# Tuning a nanobody against a SWIM-type domain protein

The starting design is a 126-residue nanobody that sets its CDR2 and CDR3 loops against a helical patch and neighbouring strands of its target, a SWIM-type domain-containing protein from Desulfobacterales.

Target sequence, possibly one domain of the full protein: MTLSDNPFKELTWVDLMLWTNKRTVAAGKTFFQTKKVRQLAMTRTGGILAWVDAEEPFATRVEYNEGDLIAECTCQPLGNACIHAIAVIIEYIAHLKKQLDVPVAPPNDERFYLL

Starting nanobody: EVQLVESGGGLVQAGDSLRLSCTASGRTDSIKPMAWFRQAPGKEREFVSVINVASGETDYADSVRGRFSISADSAKNTVYLQMNSLKPEDTAVYYCAVMVRFYGHYWYRPEKYDHWGQGTQVTVSS

A model of the two together, with the target as the first chain:
Amino acid sequence: MTLSDNPFKELTWVDLMLWTNKRTVAAGKTFFQTKKVRQLAMTRTGGILAWVDAEEPFATRVEYNEGDLIAECTCQPLGNACIHAIAVIIEYIAHLKKQLDVPVAPPNDERFYLL
Amino acid sequence: EVQLVESGGGLVQAGDSLRLSCTASGRTDSIKPMAWFRQAPGKEREFVSVINVASGETDYADSVRGRFSISADSAKNTVYLQMNSLKPEDTAVYYCAVMVRFYGHYWYRPEKYDHWGQGTQVTVSS
């Protein structure tokens, strides 16, 4: 763990499917491919935060807590994670592969209040 | 609390098949990853297979892929490991384990599993 600063880098398609299911992963991939993820940011605890544009914009946050993936979204999902959480994870991994910086959200980011 | 009981182990010849069962009791509605691990004498516990019981998604260690098959019967709270084309190197104590919370990339690591069965011995003679 100390040799990897970013546990999201190690996530695989199998991990995401085991976390949720094939349908949710496929739908999240579509949201990523159609560029529905906006304003990607890091949280101070090492998580990620974004808007995801669907029937309305959803605030979506994903955290790693001691290896456990925890997703929150204003769509109020019933399972482990929604398609929006998958889309945000894919977007972040894409940023990492392209070596693009992801800014840290300020403490007063409105998405924190919505979640 | 979740309790796990394995069964179905035994002594078989190389090339034979064997089916292991793992029956869960207690709070089984929150169990998502259930896995099989094995431990040969003098070796560390190694990952064999995993199933997300709710979705049916599975994965396997490369050493058993194509020979072993994991499945679940949710009505009986039971997970099965069908082991075909057994080899002497498959000899081990087989353990089932459950993960109450999913740890992402670490689902193949034994230290991430919360509850374990007592194990069942599988011996494959040449």

Residues are numbered sequentially along each chain, without an antibody numbering scheme. All structures and outcomes here are computed predictions about the interface, and none is measured.

In CDR2, V50 rests on the target's L18, N52 hydrogen-bonds to that leucine's backbone, and D59 touches the target's V14. The binder's E57 lies across target residues M17, L18 and K22.

In CDR3, F102 and W107 cover a hydrophobic patch formed by the target's V14, L18 and W19, while H105 and W107 hydrogen-bond to the target's D15. The binder's R101, Y103 and Y106 gather around target residues G67 and D68.

Each trial makes one or more swaps in the template, meaning the best design so far.

## The contact residues of CDR2 and CDR3

Trial 1 is E57D/H105I, and for this variant the predicted strength of binding shrinks sharply. In the template, E57 hydrogen-bonds to the backbone of the target's K22, and H105 bonds to the target's D15 and the backbone of its E10. The variant cannot be placed reliably on the target, so its contacts are unknown, and this trial alone cannot divide the blame.

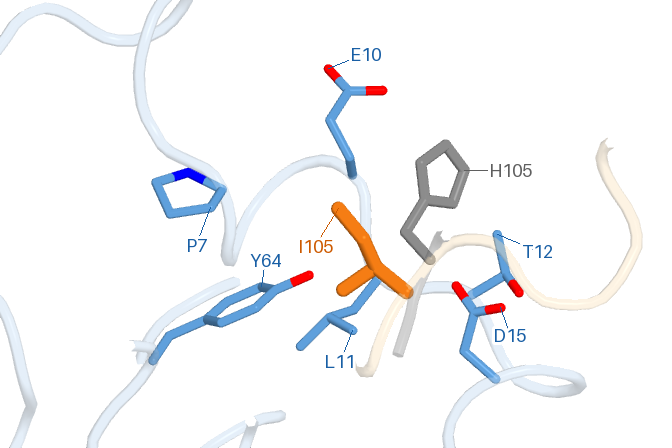
H105I near target residues E10, L11 and D15, with the old side chain in gray, the new one in orange and the target's residues in blue. Only one of the repeated predictions is pictured each time, with dashes for its possible hydrogen bonds; the discussion ignores those that don't recur across predictions.

When H105I alone is introduced into the template in trial 2, predicted binding is weakened, again with no dependable pose. Isoleucine's side chain cannot form hydrogen bonds, so it probably suits the target's acidic E10 and D15 less well than histidine does. The drop is smaller than in trial 1, suggesting that E57D adds to the damage in that pairing.

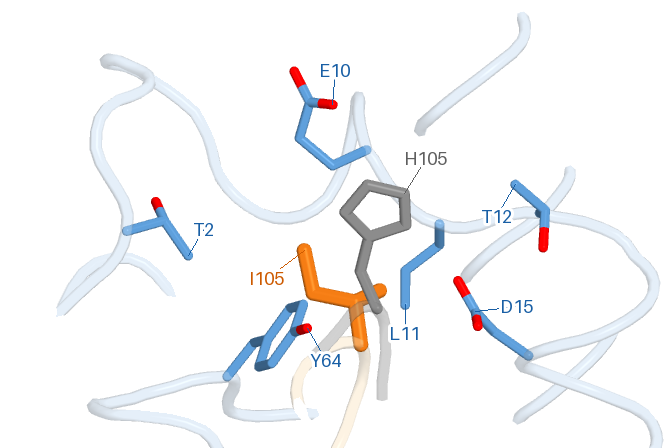
H105I beside the target's E10, T12 and D15.

Once D59F is in the sequence, in trial 3, affinity is expected to be about the same. Phenylalanine leans on the target's V14 just as aspartate does. Elsewhere, the binder's F102 gains contact with target L69, and its Y103 loses contact with target D68. The larger, greasier side chain brings no clear benefit, so D59 stays.

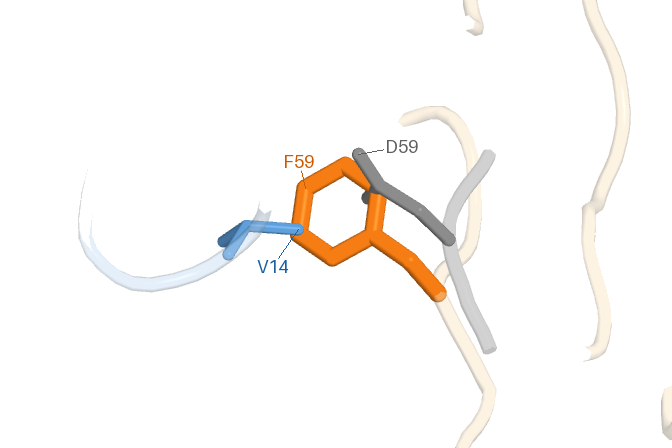
D59F next to the target's V14.

Trial 4 tests R101S, which makes the nanobody a poorer predicted binder than the template. R101 lies against the target's D68 and forms a salt bridge with it. The variant's position is uncertain, but serine is short and neutral, so losing that charge pair is a likely cause.

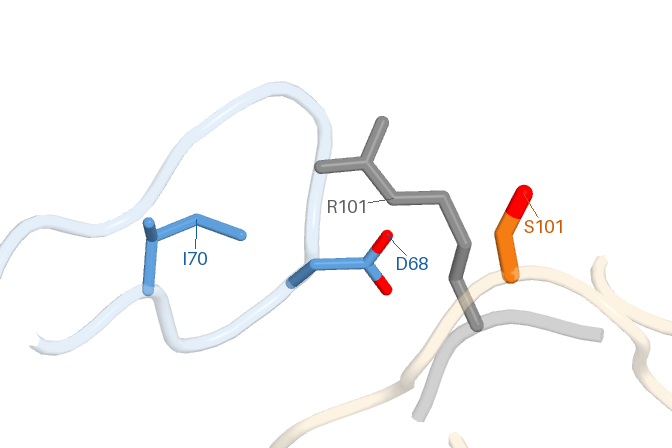
R101S with the target's D68 and I70.

Trial 5 combines E57L/Y103P, and the prediction flags affinity as far down. The template's E57 bonds to the backbone of target K22, and its Y103 covers target G67 and D68. No trustworthy pose emerges for the variant. Leucine gives up a polar group, while proline removes a ring and restricts the loop's backbone, and either could be costly.

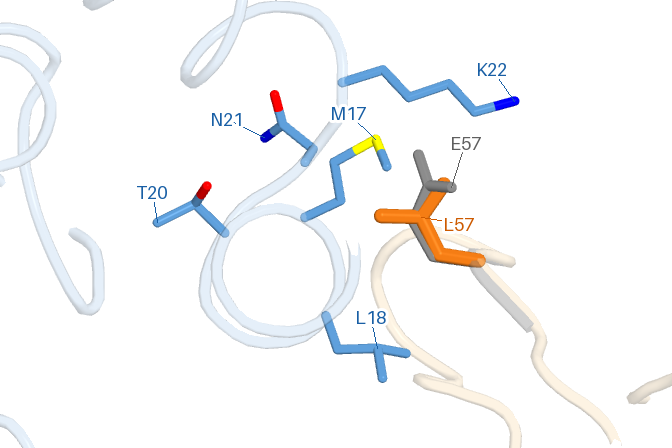
E57L near the target's M17, L18 and K22, with the variant laid onto the earlier design's pose.

For the H105R variant in trial 6, the computed strength of binding falls, and the complex has no well-defined arrangement. Arginine might seem a natural partner for the target's E10 and D15, yet it loses ground as isoleucine does. This suggests that the site rewards histidine's compact shape and hydrogen-bond geometry, which positive charge alone cannot replace.

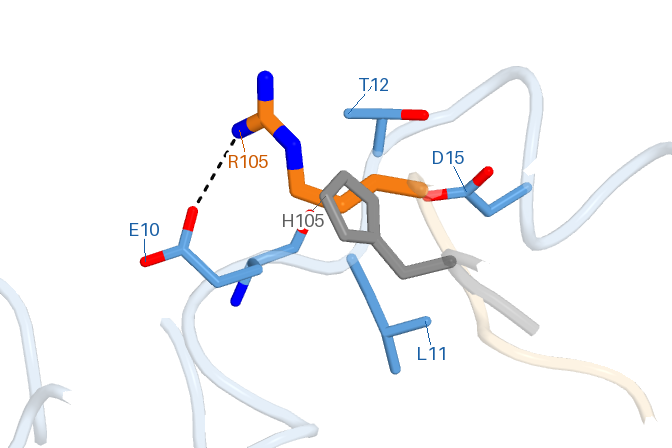
H105R among the target's E10, L11, T12 and D15.

When R101L enters the template in trial 7, modelled binding is weakened. Leucine offers more nonpolar surface than serine, but it is equally unable to pair with the charge of the target's D68. There is no reliable pose to inspect, though both swaps at this position point to the salt bridge.

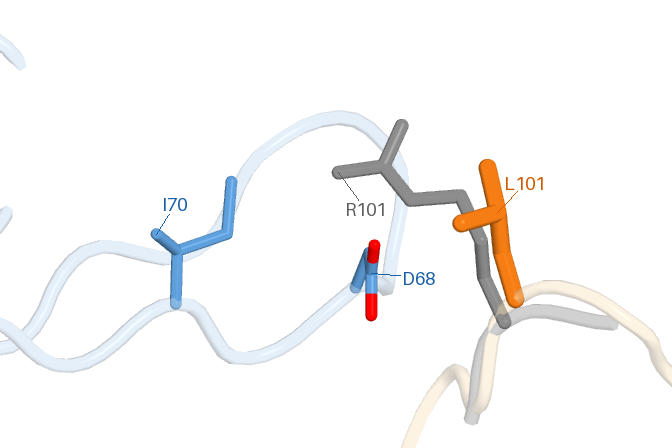
R101L by the target's D68 and I70, with the variant superimposed on the earlier design's pose.

With F102V in the sequence in trial 8, predicted affinity is lower, and the nanobody's placement is unresolved. The template's phenylalanine spans the target's L18 and W19. Valine is also hydrophobic, but it is probably too short to cover them. The starting design remains the template.

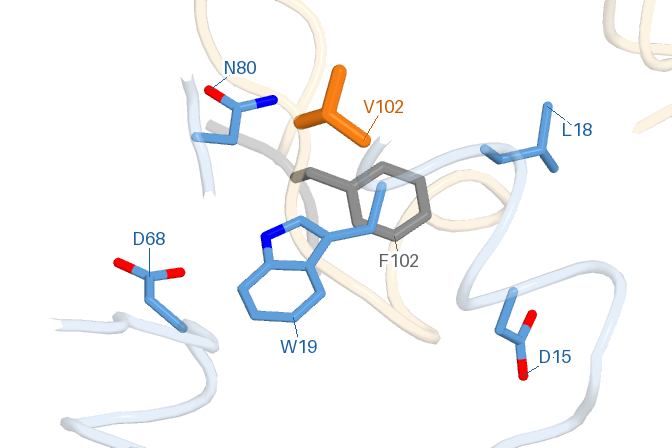
F102V facing the target's D15, L18 and W19.

## CDR1 and the patch around target L18 and W19

Relative to the template, P33L in trial 9 makes the nanobody a better predicted binder. Proline has no consistent contact with the target, and leucine only grazes the target's L18.

The larger changes are nearby. The binder's K32 gains a salt bridge to target D68, and its F102 now rests on target L69 and shares a backbone hydrogen bond with it, although its Y103 slips off D68. Replacing a rigid proline may let CDR1 and the adjacent CDR3 settle differently. P33L is carried forward.

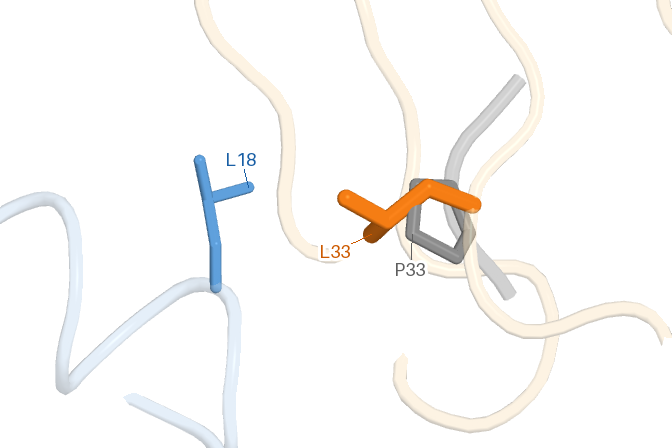
P33L beside the target's L18.

Trial 10 is K32R/F102V, and for this variant the expected strength of binding drops steeply, leaving no credible pose. In the template, K32 pairs with the target's D68, while F102 touches target D15, L18, W19 and L69 and makes backbone hydrogen bonds involving D68 and L69. F102V is already suspect from trial 8, but the part played by K32R cannot be separated out. Neither swap is kept.

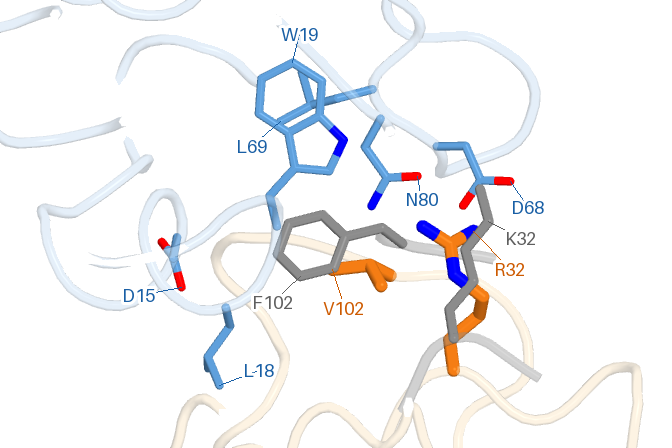
K32R/F102V with the target's L18, W19, D68 and L69.

When K32F is introduced in trial 11, predicted binding improves. The position gives up its salt bridge to the target's D68 and instead lays a ring against target W19 and N80. Covering the tryptophan's nonpolar surface is plausibly worth more than a charge pair with D68, which the binder's R101 can also supply. K32F joins P33L in the template.

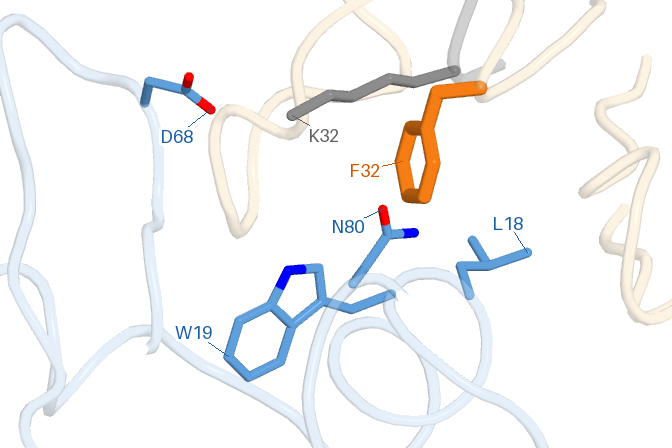
K32F among the target's W19, D68 and N80.

## Around target G67 and D68

Once Y103I is in place, in trial 12, computed affinity is much lower. In the current template, tyrosine covers the target's G67 and D68, whereas isoleucine reaches only G67. The backbone hydrogen bond between the binder's F102 and target D68 also disappears. A broad, flat ring seems to fit this surface better than a branched side chain, and it may help position its neighbour.

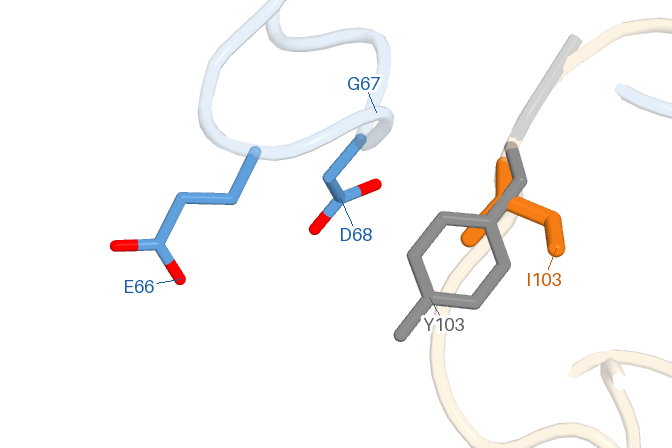
Y103I against the target's E66, G67 and D68.

Trial 13 pairs T58S/G104A, giving a better predicted binder than the template. At position 58, serine skims the target's M17 and L18 much as threonine does. At 104, glycine only brushes target L11, D15 and Y64, while alanine sits against D15 and Y64 and forms a backbone-to-backbone hydrogen bond with target G67.

The rest of CDR3 adjusts. H105 gains a backbone hydrogen bond with target D15 and Y106 meets target G67, while F102 loses its bonds to target D68 and L69 and its packing on L69. The contacts make alanine the likelier contributor, but neither swap is tested alone. Both are carried forward.

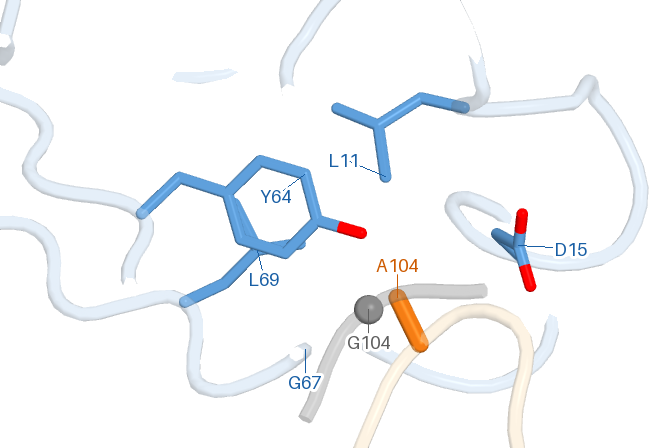
G104A with the target's D15, Y64 and G67.

Trial 14 restores lysine with F32K, and the affinity prediction points down. The ring's contacts with target W19 and N80 give way to glancing ones with D68 and N80, and lysine does not recover its earlier salt bridge. The binder's R101 loses its own bridge to D68, its Y103 leaves D68, and its A104 leaves target D15.

New hydrogen bonds, from the binder's S55 to target T20 and from its F102 to target D68 and L69, apparently do not compensate. Phenylalanine is now favored over lysine in two backgrounds, and it stays.

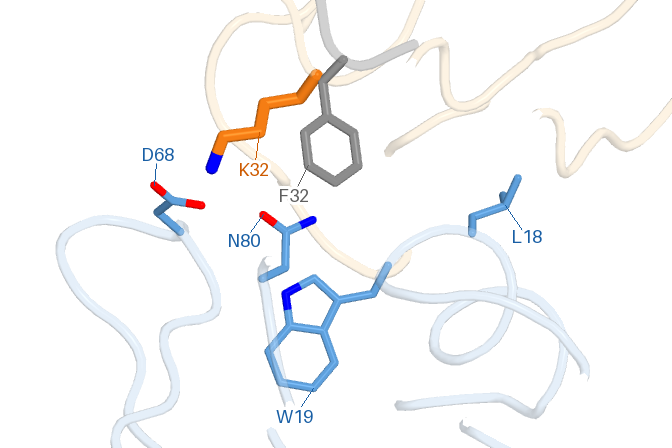
F32K near the target's W19, D68 and N80.

## CDR2 beside target K22

For the E57D variant in trial 15, the predicted strength of binding grows. Aspartate keeps the contacts with target M17 and K22, including the hydrogen bond to K22's backbone, but no longer touches target N21. Meanwhile the binder's L33 settles onto target L18.

A shorter side chain holding the same bond may allow a closer fit. This swap also appears in the much poorer variant of trial 1, so its value seems to depend on the surrounding sequence. Here it joins the template.

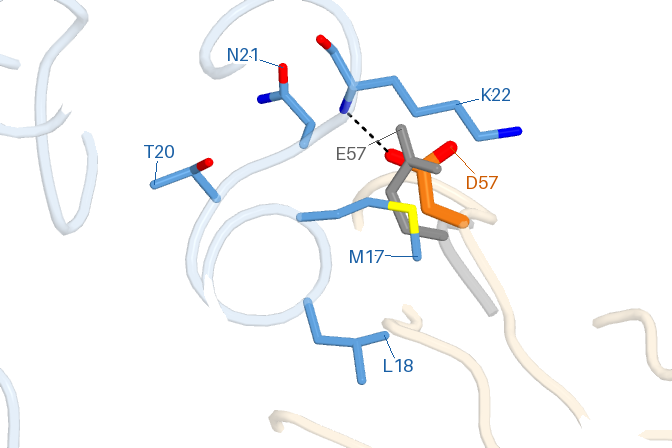
E57D alongside the target's M17, N21 and K22.

## The tip of CDR3

When Y103H is introduced in trial 16, binding is predicted to weaken. Histidine hydrogen-bonds to the target's D68 but gives up tyrosine's packing over G67 and D68. The binder's H105 also gains contact with target L11 and a hydrogen bond to target D15. Together with Y103I, this suggests that broad coverage matters more here than added hydrogen bonds, and Y103 remains.

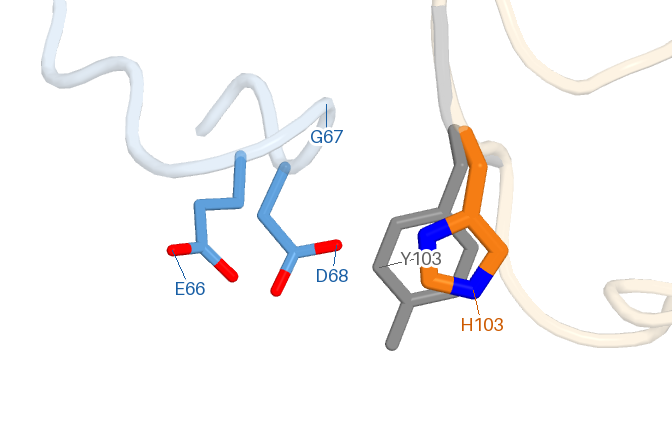
Y103H beside the target's E66, G67 and D68.

With A104Y in the sequence in trial 17, expected affinity is lower. Tyrosine keeps the backbone bond to target G67 and the packing on D15 and G67. It loses target Y64 but reaches P7, L11 and L69, and the binder's F32 picks up target L18. These contacts do not readily explain the decline, although a large ring may crowd a space that suits a methyl group. A104 is retained.

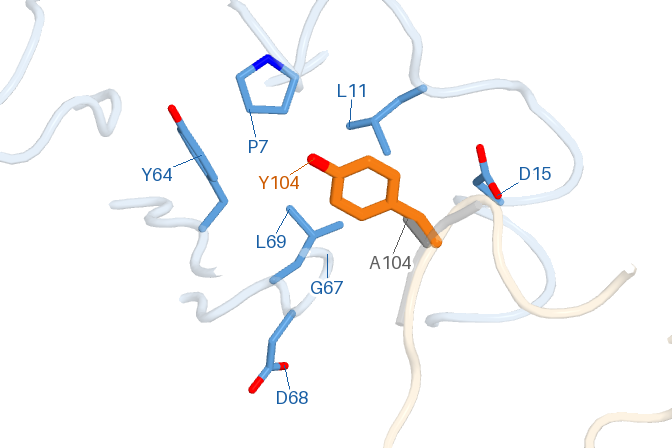
A104Y among the target's P7, L11, D15, Y64, G67 and L69.

Relative to the template, Y106F in trial 18 gives an essentially equivalent predicted binder. By this stage Y106 makes only a faint contact with the target's E66, and phenylalanine does the same. The hydroxyl appears to contribute little, and the template is unchanged.

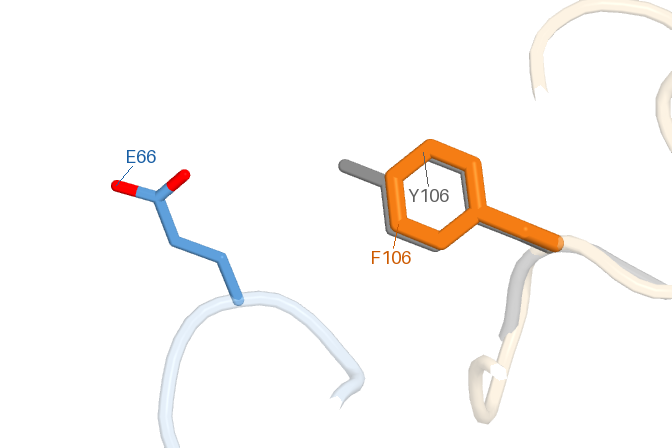
Y106F next to the target's E66.

## What this target wants from a binder

The best design is the template from trial 15, carrying K32F/P33L/E57D/T58S/G104A. It is predicted to bind far better than the starting nanobody, and its interface is modelled with confidence.

Final nanobody: EVQLVESGGGLVQAGDSLRLSCTASGRTDSIFLMAWFRQAPGKEREFVSVINVASGDSDYADSVRGRFSISADSAKNTVYLQMNSLKPEDTAVYYCAVMVRFYAHYWYRPEKYDHWGQGTQVTVSS

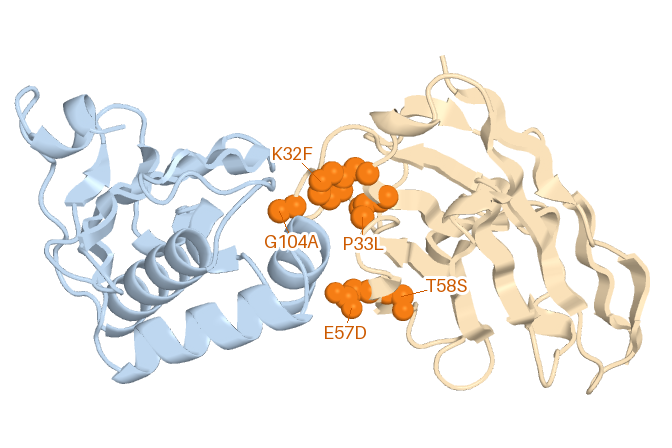
The whole final complex, with the target in pale blue, the binder in pale orange and the side chains that differ from the start as orange spheres.

The predictions favor generous hydrophobic cover for the target's L18 and W19, with phenylalanine at binder positions 32 and 102 and leucine at 33. The binder's V50, N52 and W107 also engage this patch in both the starting and final designs, though no trial tests them.

Around the target's G67 and D68, they favor arginine at binder position 101 for the salt bridge and tyrosine at 103 for broad packing. Alanine suits position 104, with the caveat that its gain comes together with T58S. At the polar edges, the preferred residues are histidine at 105, facing target E10 and D15, and, in the later template, aspartate at 57, holding the backbone of target K22. Binder positions 59 and 106 each accept phenylalanine with little predicted effect.

The swaps to avoid, according to these predictions, are those that remove the charge at 101, shrink or remove the rings at 102 and 103, put a bulky ring at 104, return lysine to 32, or replace H105 with isoleucine or arginine. Extra contacts alone are a poor guide: A104Y touches more of the target and Y103H adds hydrogen bonds, yet both are predicted to bind less well.